# Nanobody replacements at an aromatic patch of IscA

A phenylalanine on a strand of IscA, an iron-binding protein from Gammaproteobacteria, lay where the CDR2 and CDR3 loops of the starting nanobody met.

Target sequence: MAITLTDTAAQRIRDFLDKRGKGIGLRLGVKPSGCSGMAYVMEFADELQDEDQVFEDKGVKLIIDPKSLLYLDGTELDYAKEGLNEGFKFNNPNEKDRCGCGESFTV

Starting nanobody: QVQLVETGGGLVQPGGSLRLSCTASGFTFEDYAMNWVRQAPGKGLEWLSSIAGYDFGILYADSVKGRFTISRDNAKNTLYLQMNSLQPDDTAVYFCAKGSSLFGGGEPDYWGQGTQVTVSS

A model of the two together, with the target as the first chain:
Amino acid sequence: MAITLTDTAAQRIRDFLDKRGKGIGLRLGVKPSGCSGMAYVMEFADELQDEDQVFEDKGVKLIIDPKSLLYLDGTELDYAKEGLNEGFKFNNPNEKDRCGCGESFTV
Amino acid sequence: QVQLVETGGGLVQPGGSLRLSCTASGFTFEDYAMNWVRQAPGKGLEWLSSIAGYDFGILYADSVKGRFTISRDNAKNTLYLQMNSLQPDDTAVYFCAKGSSLFGGGEPDYWGQGTQVTVSS
């Protein structure tokens, strides 16, 4: 019961942390979005908040607030290039929405 | 204070190309996702493309994929949009917008004034 990373996602996050030169890990969350549900959000975290839940996979700390964890539990975070689009992809088994090919990129 | 200034708009014939620029100041440009959004006459806002900070991911709307290319030059604090194969329905005011975080996913928090692009014979 956690969030996991593919090898490519983990490597990409490590590369970002190294290039940025600061940060303790990757903060993941969701927020309400217009059509059909939730938008995924991500940012690097420089510090923990009091209520943060911390998971570690493949040497990367994943930091999630309790509200978001209910929706993200069991998600695999991948880094993918699909045509001209490239970025993090959330493979969430709890999503009931199947828009197109199951894409979960956020913008 | 955050400022975003778009340039490079103008009149172009169908099939032509334009390159838009957005010069940013007042924040650490590299730390934030940047966006291009347009508004055609009498229409709402249409998101076109986003580019993450730190040389990260890129997303395009289907309506422009393959024709438009987003890029950024962090040393010059400048965001670009290369627009090829322009058609009359690309006529709009084009806005540069700053993301609220490193990755796209949040709503933009600051907007430029926009630059007019007109595609007409």

That residue, Phe88, formed a nonpolar patch with the target's Phe16, Leu26, Met42 and Phe44. Nearby, target Asn85 and Glu86 offered hydrogen bonds. Numbering runs sequentially along each chain and follows no antibody scheme. All structures and binding outcomes were computed, and none was tested experimentally.

## 1. Ile58→Gln and Ser101→Gly

Ile58→Gln in CDR2 and Ser101→Gly in CDR3 together improved predicted binding. Glutamine kept the backbone pairing with target Glu86 and added a hydrogen bond to the Leu84 backbone, which isoleucine's side chain cannot make. Glycine gave up faint contacts with target Met42 and Glu43. Neither replacement was tried alone, and both entered the working design.

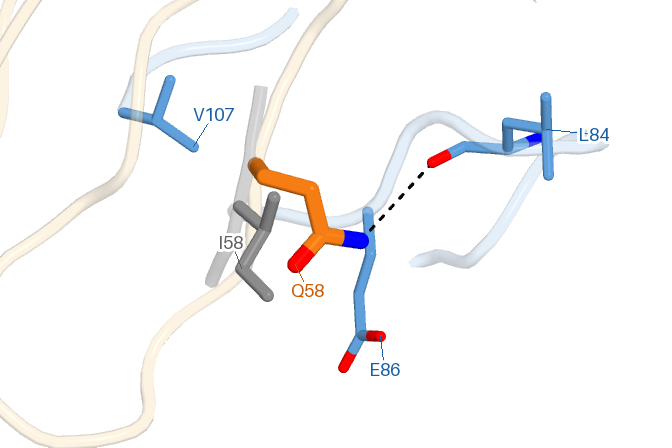
Ile58→Gln, with the old side chain gray, the new one orange, and target Leu84, Glu86 and Val107 blue. Only one of the repeated predictions is pictured each time, with dashes for its possible hydrogen bonds; the description keeps to bonds found in a majority of the models.

## 2. Gly106→Ser

Gly106→Ser in CDR3 left predicted binding essentially unchanged. Serine turned a glancing contact with target Lys31 into a hydrogen bond, perhaps worth little in competition with water. Glycine stayed.

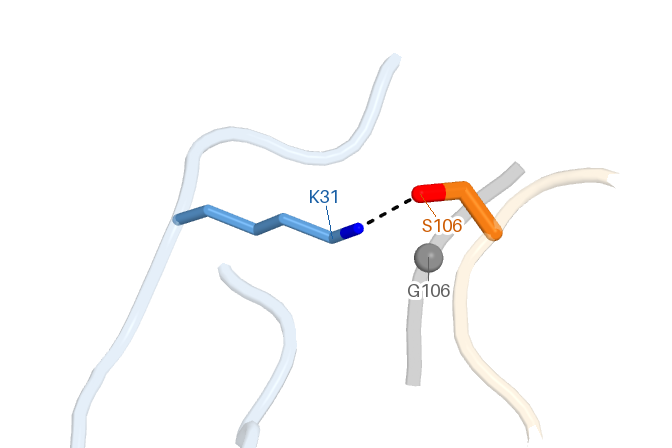
Gly106→Ser beside target Lys31.

## 3. Leu102→Phe

With Leu102→Phe in CDR3, the nanobody outperformed the working design in silico. Leucine had rested on target Phe44. In a shifted pose, phenylalanine also reached Leu26, Met42, Glu43 and Phe88, and paired its backbone with that of Met42. The larger ring probably filled the patch better, and it was carried forward.

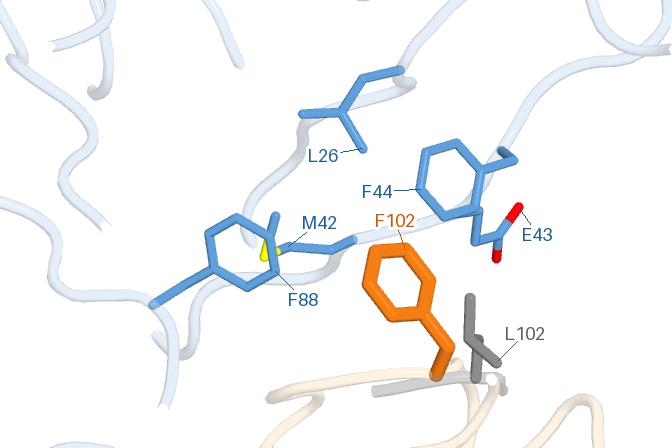
Leu102→Phe among target Leu26, Met42, Glu43, Phe44 and Phe88.

## 4. Phe103→Leu

Phe103→Leu in CDR3 reduced predicted binding and was dropped. Leucine still met target Met42 but traded Gly87 and Phe88 for Phe90. The loop also lost backbone bonds to target Met42 and Tyr40, suggesting that the ring had helped position its neighbours.

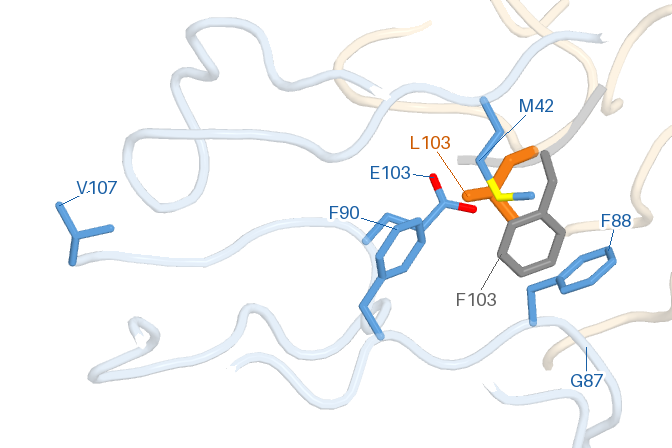
Phe103→Leu with target Met42, Gly87, Phe88 and Phe90.

## 5. Leu59→Arg

Leu59→Arg in CDR2 was expected neither to help nor to hurt. Both side chains lay against target Asn85, and the added charge found no partner. Leucine remained.

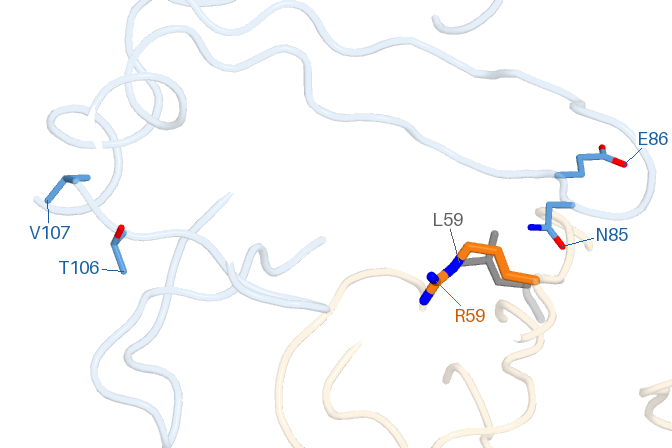
Leu59→Arg near target Asn85 and Glu86.

## 6. Phe103→Val

The Phe103→Val variant underperformed in silico and was set aside. Valine kept target Met42 and Phe88 and gained a backbone bond to Met42, but the binder's Phe102 lost its contact with Phe88. As with leucine, a smaller aliphatic group seemed a poor substitute for the ring.

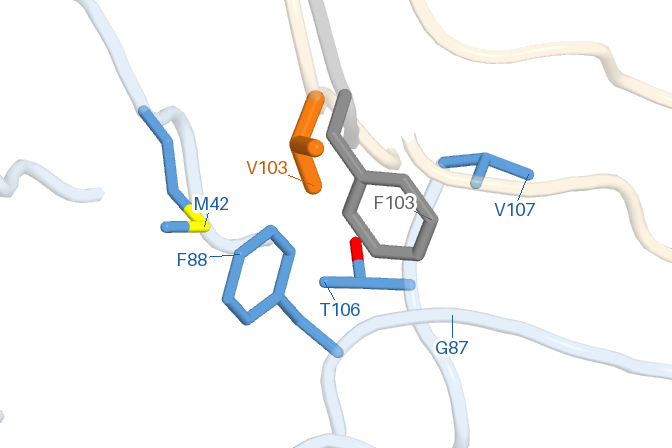
Phe103→Val with target Met42, Phe88, Thr106 and Val107.

## 7. Phe103→Pro

Phe103→Pro sharply reduced predicted binding, so phenylalanine stayed. The pose moved, leaving proline on target Met42 and Phe44 without Gly87 or Phe88. Besides removing the aromatic ring, proline restricts the backbone, which may explain the larger penalty.

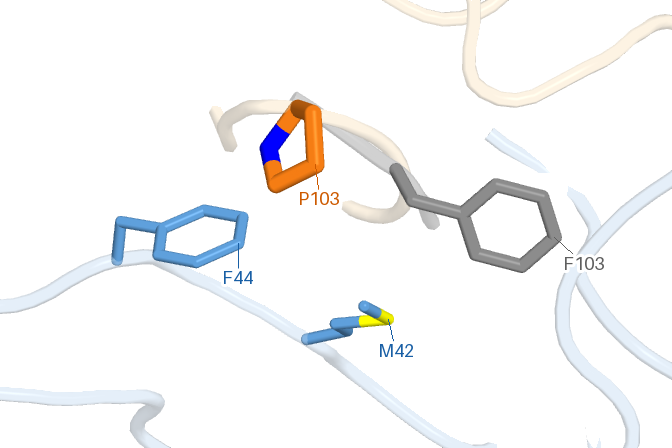
Phe103→Pro near target Met42 and Phe44, with the old binder laid onto the new pose.

## 8. Gln58→His

Gln58→His made the nanobody less likely to bind, by the model, and was not kept. Histidine preserved the bonds to target Leu84 and Glu86, so local contacts did not explain the result. The pose shifted, however, separating binder Tyr54 from target Phe44 and binder Phe56 from target Tyr79.

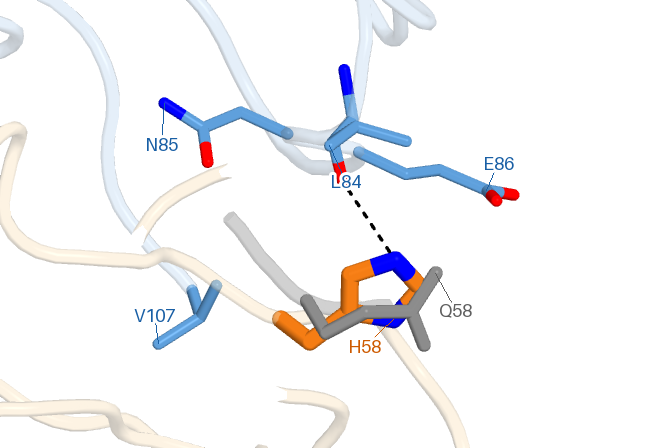
Gln58→His beside target Leu84, Asn85 and Glu86.

## 9. Tyr54→Lys

Tyr54→Lys in CDR2 was expected to hurt considerably and was discarded. Tyrosine had spanned target Phe16 and Phe44, whereas lysine reached only Phe16. The binder moved, and its Phe102 lost the backbone bond to target Met42. A flexible, charged chain probably suited these rings poorly.

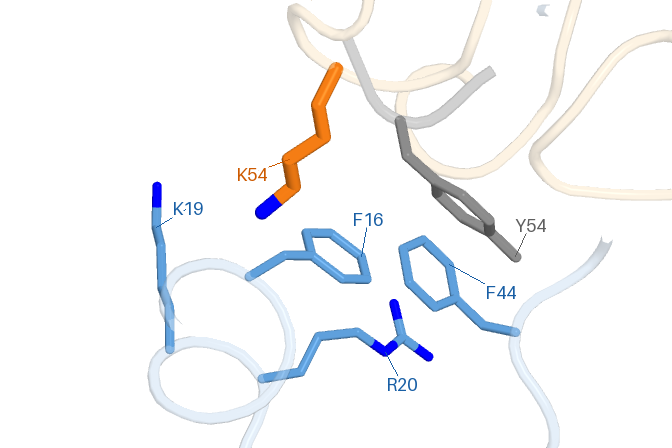
Tyr54→Lys with target Phe16, Lys19, Arg20 and Phe44.

## 10. Asn35→Gln

After Asn35→Gln in CDR1, predicted binding was about the same. Neither amide touched the target consistently, although binder Phe103 picked up target Phe90. Asparagine was retained.

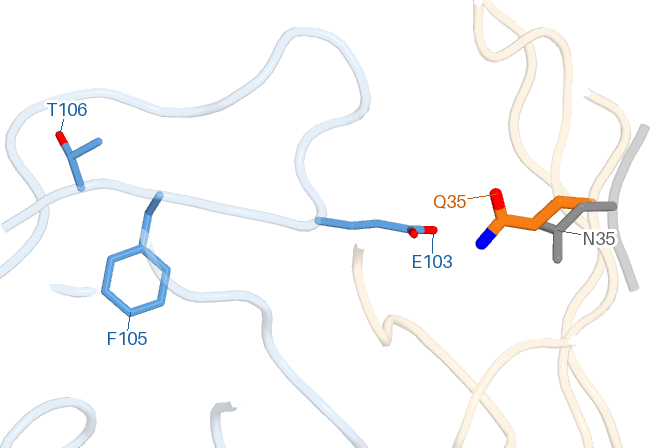
Asn35→Gln with target Glu103, Phe105 and Thr106.

## 11. Gly57→Trp

Gly57→Trp in CDR2 underperformed badly in silico. Glycine had only grazed target Tyr79 and Glu86, while tryptophan pressed against both, plus Phe16, Gly87 and Phe88. In the altered pose, binder Tyr54 lost its aromatic partners and binder Asp55 its bond to target Arg12. The bulk apparently displaced better contacts, and glycine stayed.

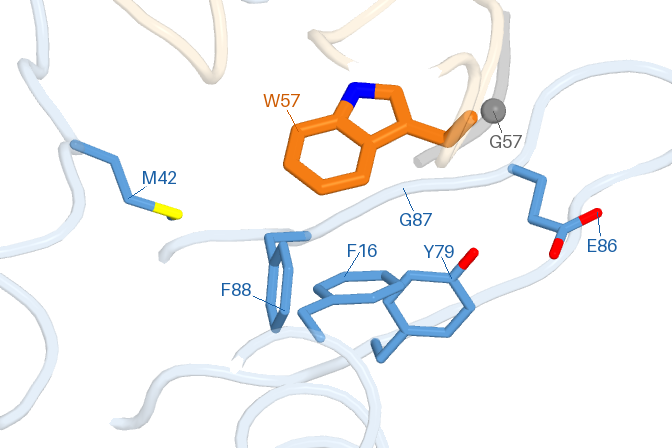
Gly57→Trp among target Phe16, Tyr79, Glu86 and Phe88.

## 12. Gln58→Arg

Gln58→Arg greatly reduced predicted binding and was rejected. Backbone pairing with target Glu86 survived, but the Leu84 bond disappeared. As with histidine, the pose shifted and neighbouring aromatic contacts broke, suggesting that glutamine's shape mattered along with its hydrogen bond.

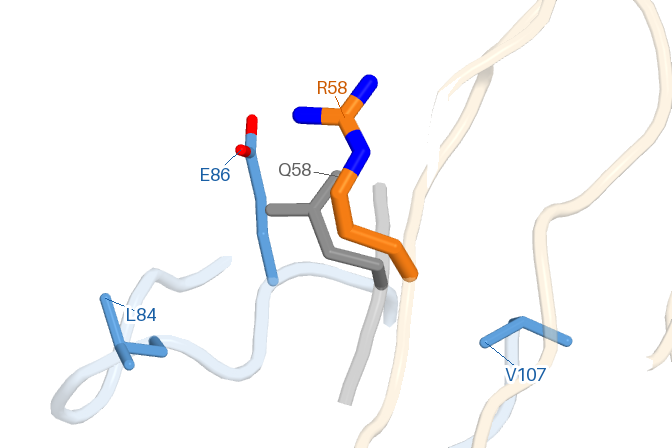
Gln58→Arg beside target Leu84, Glu86 and Val107.

## 13. Gly57→Lys and Leu59→Thr

Combining Gly57→Lys with Leu59→Thr made binding far less likely, by the model, and neither was adopted. The old residues had sat by target Tyr79, Asn85 and Glu86. The variant could not be placed reliably, so contacts offered no explanation.

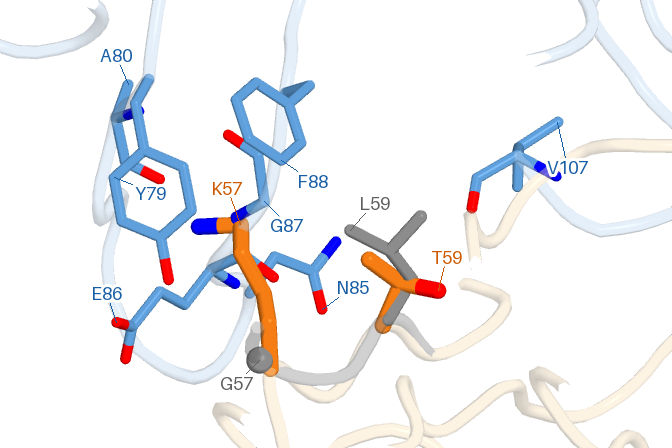
Gly57→Lys and Leu59→Thr, laid onto the earlier design's pose, near target Tyr79, Asn85 and Glu86.

## 14. Gly57→His and Phe103→Arg

The pair Gly57→His and Phe103→Arg was expected to hurt severely and was dropped. Histidine met target Asn85, while arginine formed a salt bridge with target Glu103 and hydrogen bonds to the Met42 and Phe88 backbones. Yet the binder shifted, pulling its Phe56 off target Arg12 and Phe16. The polar gains apparently could not compensate, though neither replacement could be blamed alone.

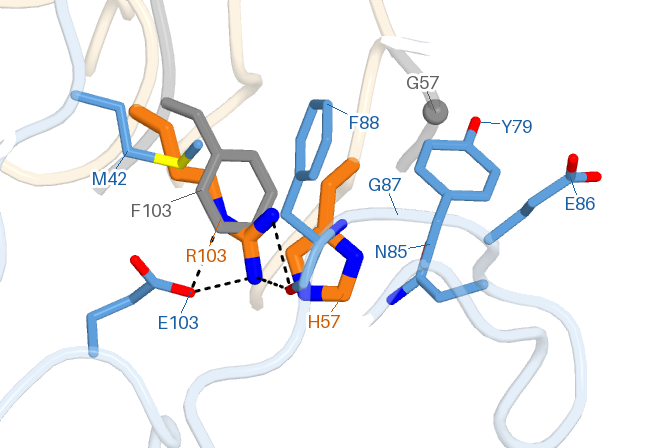
Gly57→His and Phe103→Arg with target Met42, Asn85, Phe88 and Glu103.

## 15. Phe56→Tyr

With Phe56→Tyr in CDR2, predicted binding fell steeply. Phenylalanine had nestled among target Arg12, Phe16, Phe44, Tyr79 and Phe88. Tyrosine, in a changed pose, met only Phe16 and Lys19. This largely nonpolar niche probably could not accommodate a hydroxyl, and phenylalanine was kept.

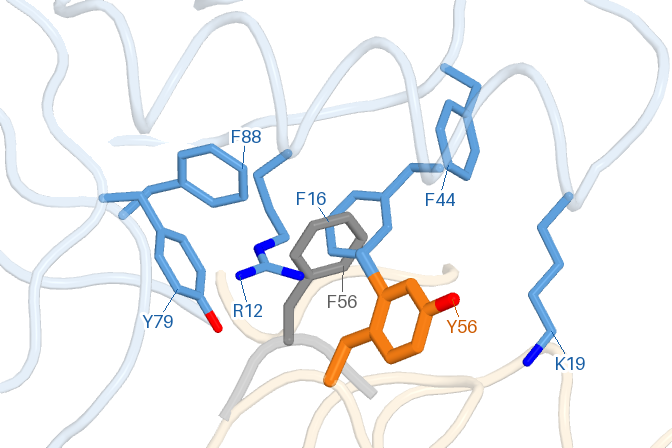
Phe56→Tyr with target Arg12, Phe16, Lys19, Phe44, Tyr79 and Phe88.

## 16. Leu59→Thr and Glu107→Val

Leu59→Thr with Glu107→Val in CDR3 underperformed by a wide margin in silico, and both were discarded. Threonine still touched target Asn85, while valine lost glutamate's light contacts with target Lys31 and Gly34. Binder Phe56 also came off target Phe44 and Tyr79. Each replacement's share in the loss remained unresolved.

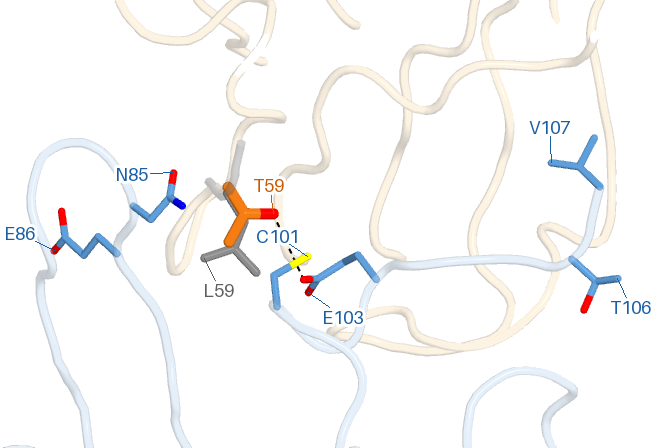
Leu59→Thr near target Asn85, Glu86 and Glu103.

## 17. Pro108→Tyr

Pro108→Tyr in CDR3 improved predicted binding and joined the working design. Neither residue made lasting contact with the target. Binder Glu107 gained target Ala39, while binder Gly105 lost bonds to target Lys31 and Tyr40. Removing proline may have relaxed the loop, but the contacts did not account for the gain.

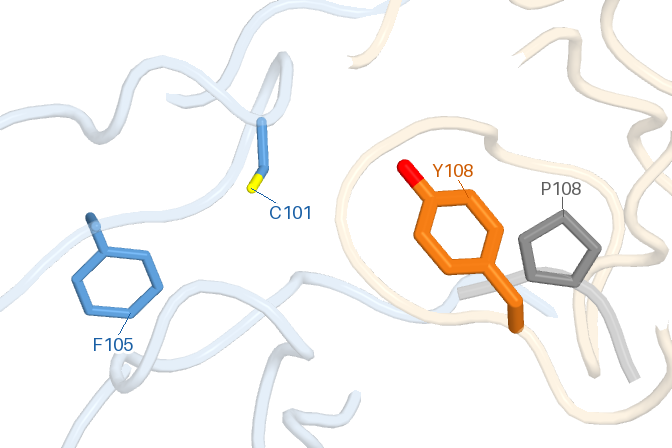
Pro108→Tyr with target Cys101 and Phe105.

## 18. Phe102→Gln

Phe102→Gln left the nanobody much less likely to bind, by the model, and was not adopted. The pose changed and glutamine merely brushed target Phe44, losing the ring's broad packing and the backbone bond to Met42. Together with the earlier leucine, this suggested a preference for a large nonpolar side chain.

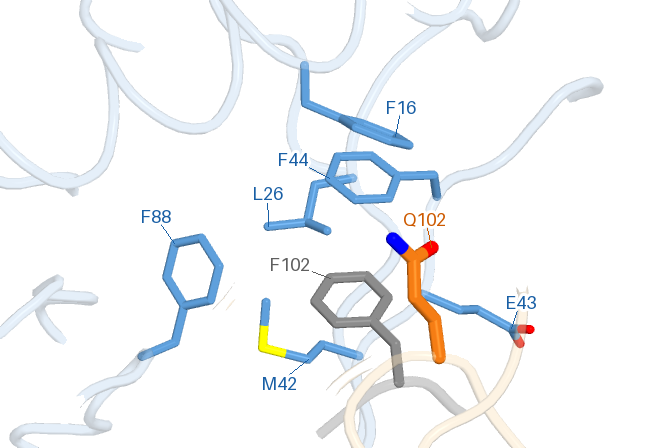
Phe102→Gln among target Leu26, Met42, Phe44 and Phe88.

## The resulting design and the target's preferences

The best design came from trial 17 and carried Ile58→Gln, Ser101→Gly, Leu102→Phe and Pro108→Tyr. It far outperformed the starting nanobody in silico, with a confidently predicted interface.

Final sequence: QVQLVETGGGLVQPGGSLRLSCTASGFTFEDYAMNWVRQAPGKGLEWLSSIAGYDFGQLYADSVKGRFTISRDNAKNTLYLQMNSLQPDDTAVYFCAKGSGFFGGGEYDYWGQGTQVTVSS

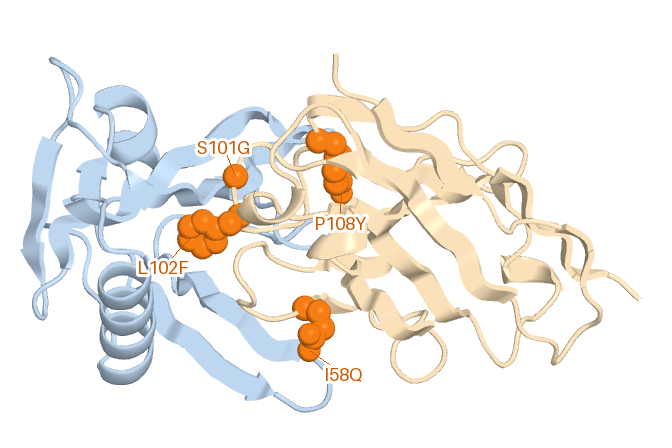
The final complex, with the target pale blue, the binder pale orange and side chains that differ from the start as orange spheres.

The predictions favored aromatic binder residues over the target's nonpolar patch: Tyr54 across Phe16 and Phe44, Phe56 beside Tyr79 and Phe88, and Phe102 and Phe103 around Met42 and Phe88. They also favored a small residue at binder position 57 and glutamine at 58, bonded to the backbone of target Leu84 and Glu86. At binder position 108, tyrosine was preferred to proline, seemingly for indirect reasons, while the single replacements at 35, 59 and 106 made little difference.

By the model, the changes to avoid were swapping those interface rings for aliphatic or polar groups, adding a hydroxyl at binder position 56, crowding 57, and placing histidine or arginine at 58. New contacts generally did not improve predicted binding when they came at the expense of the aromatic packing.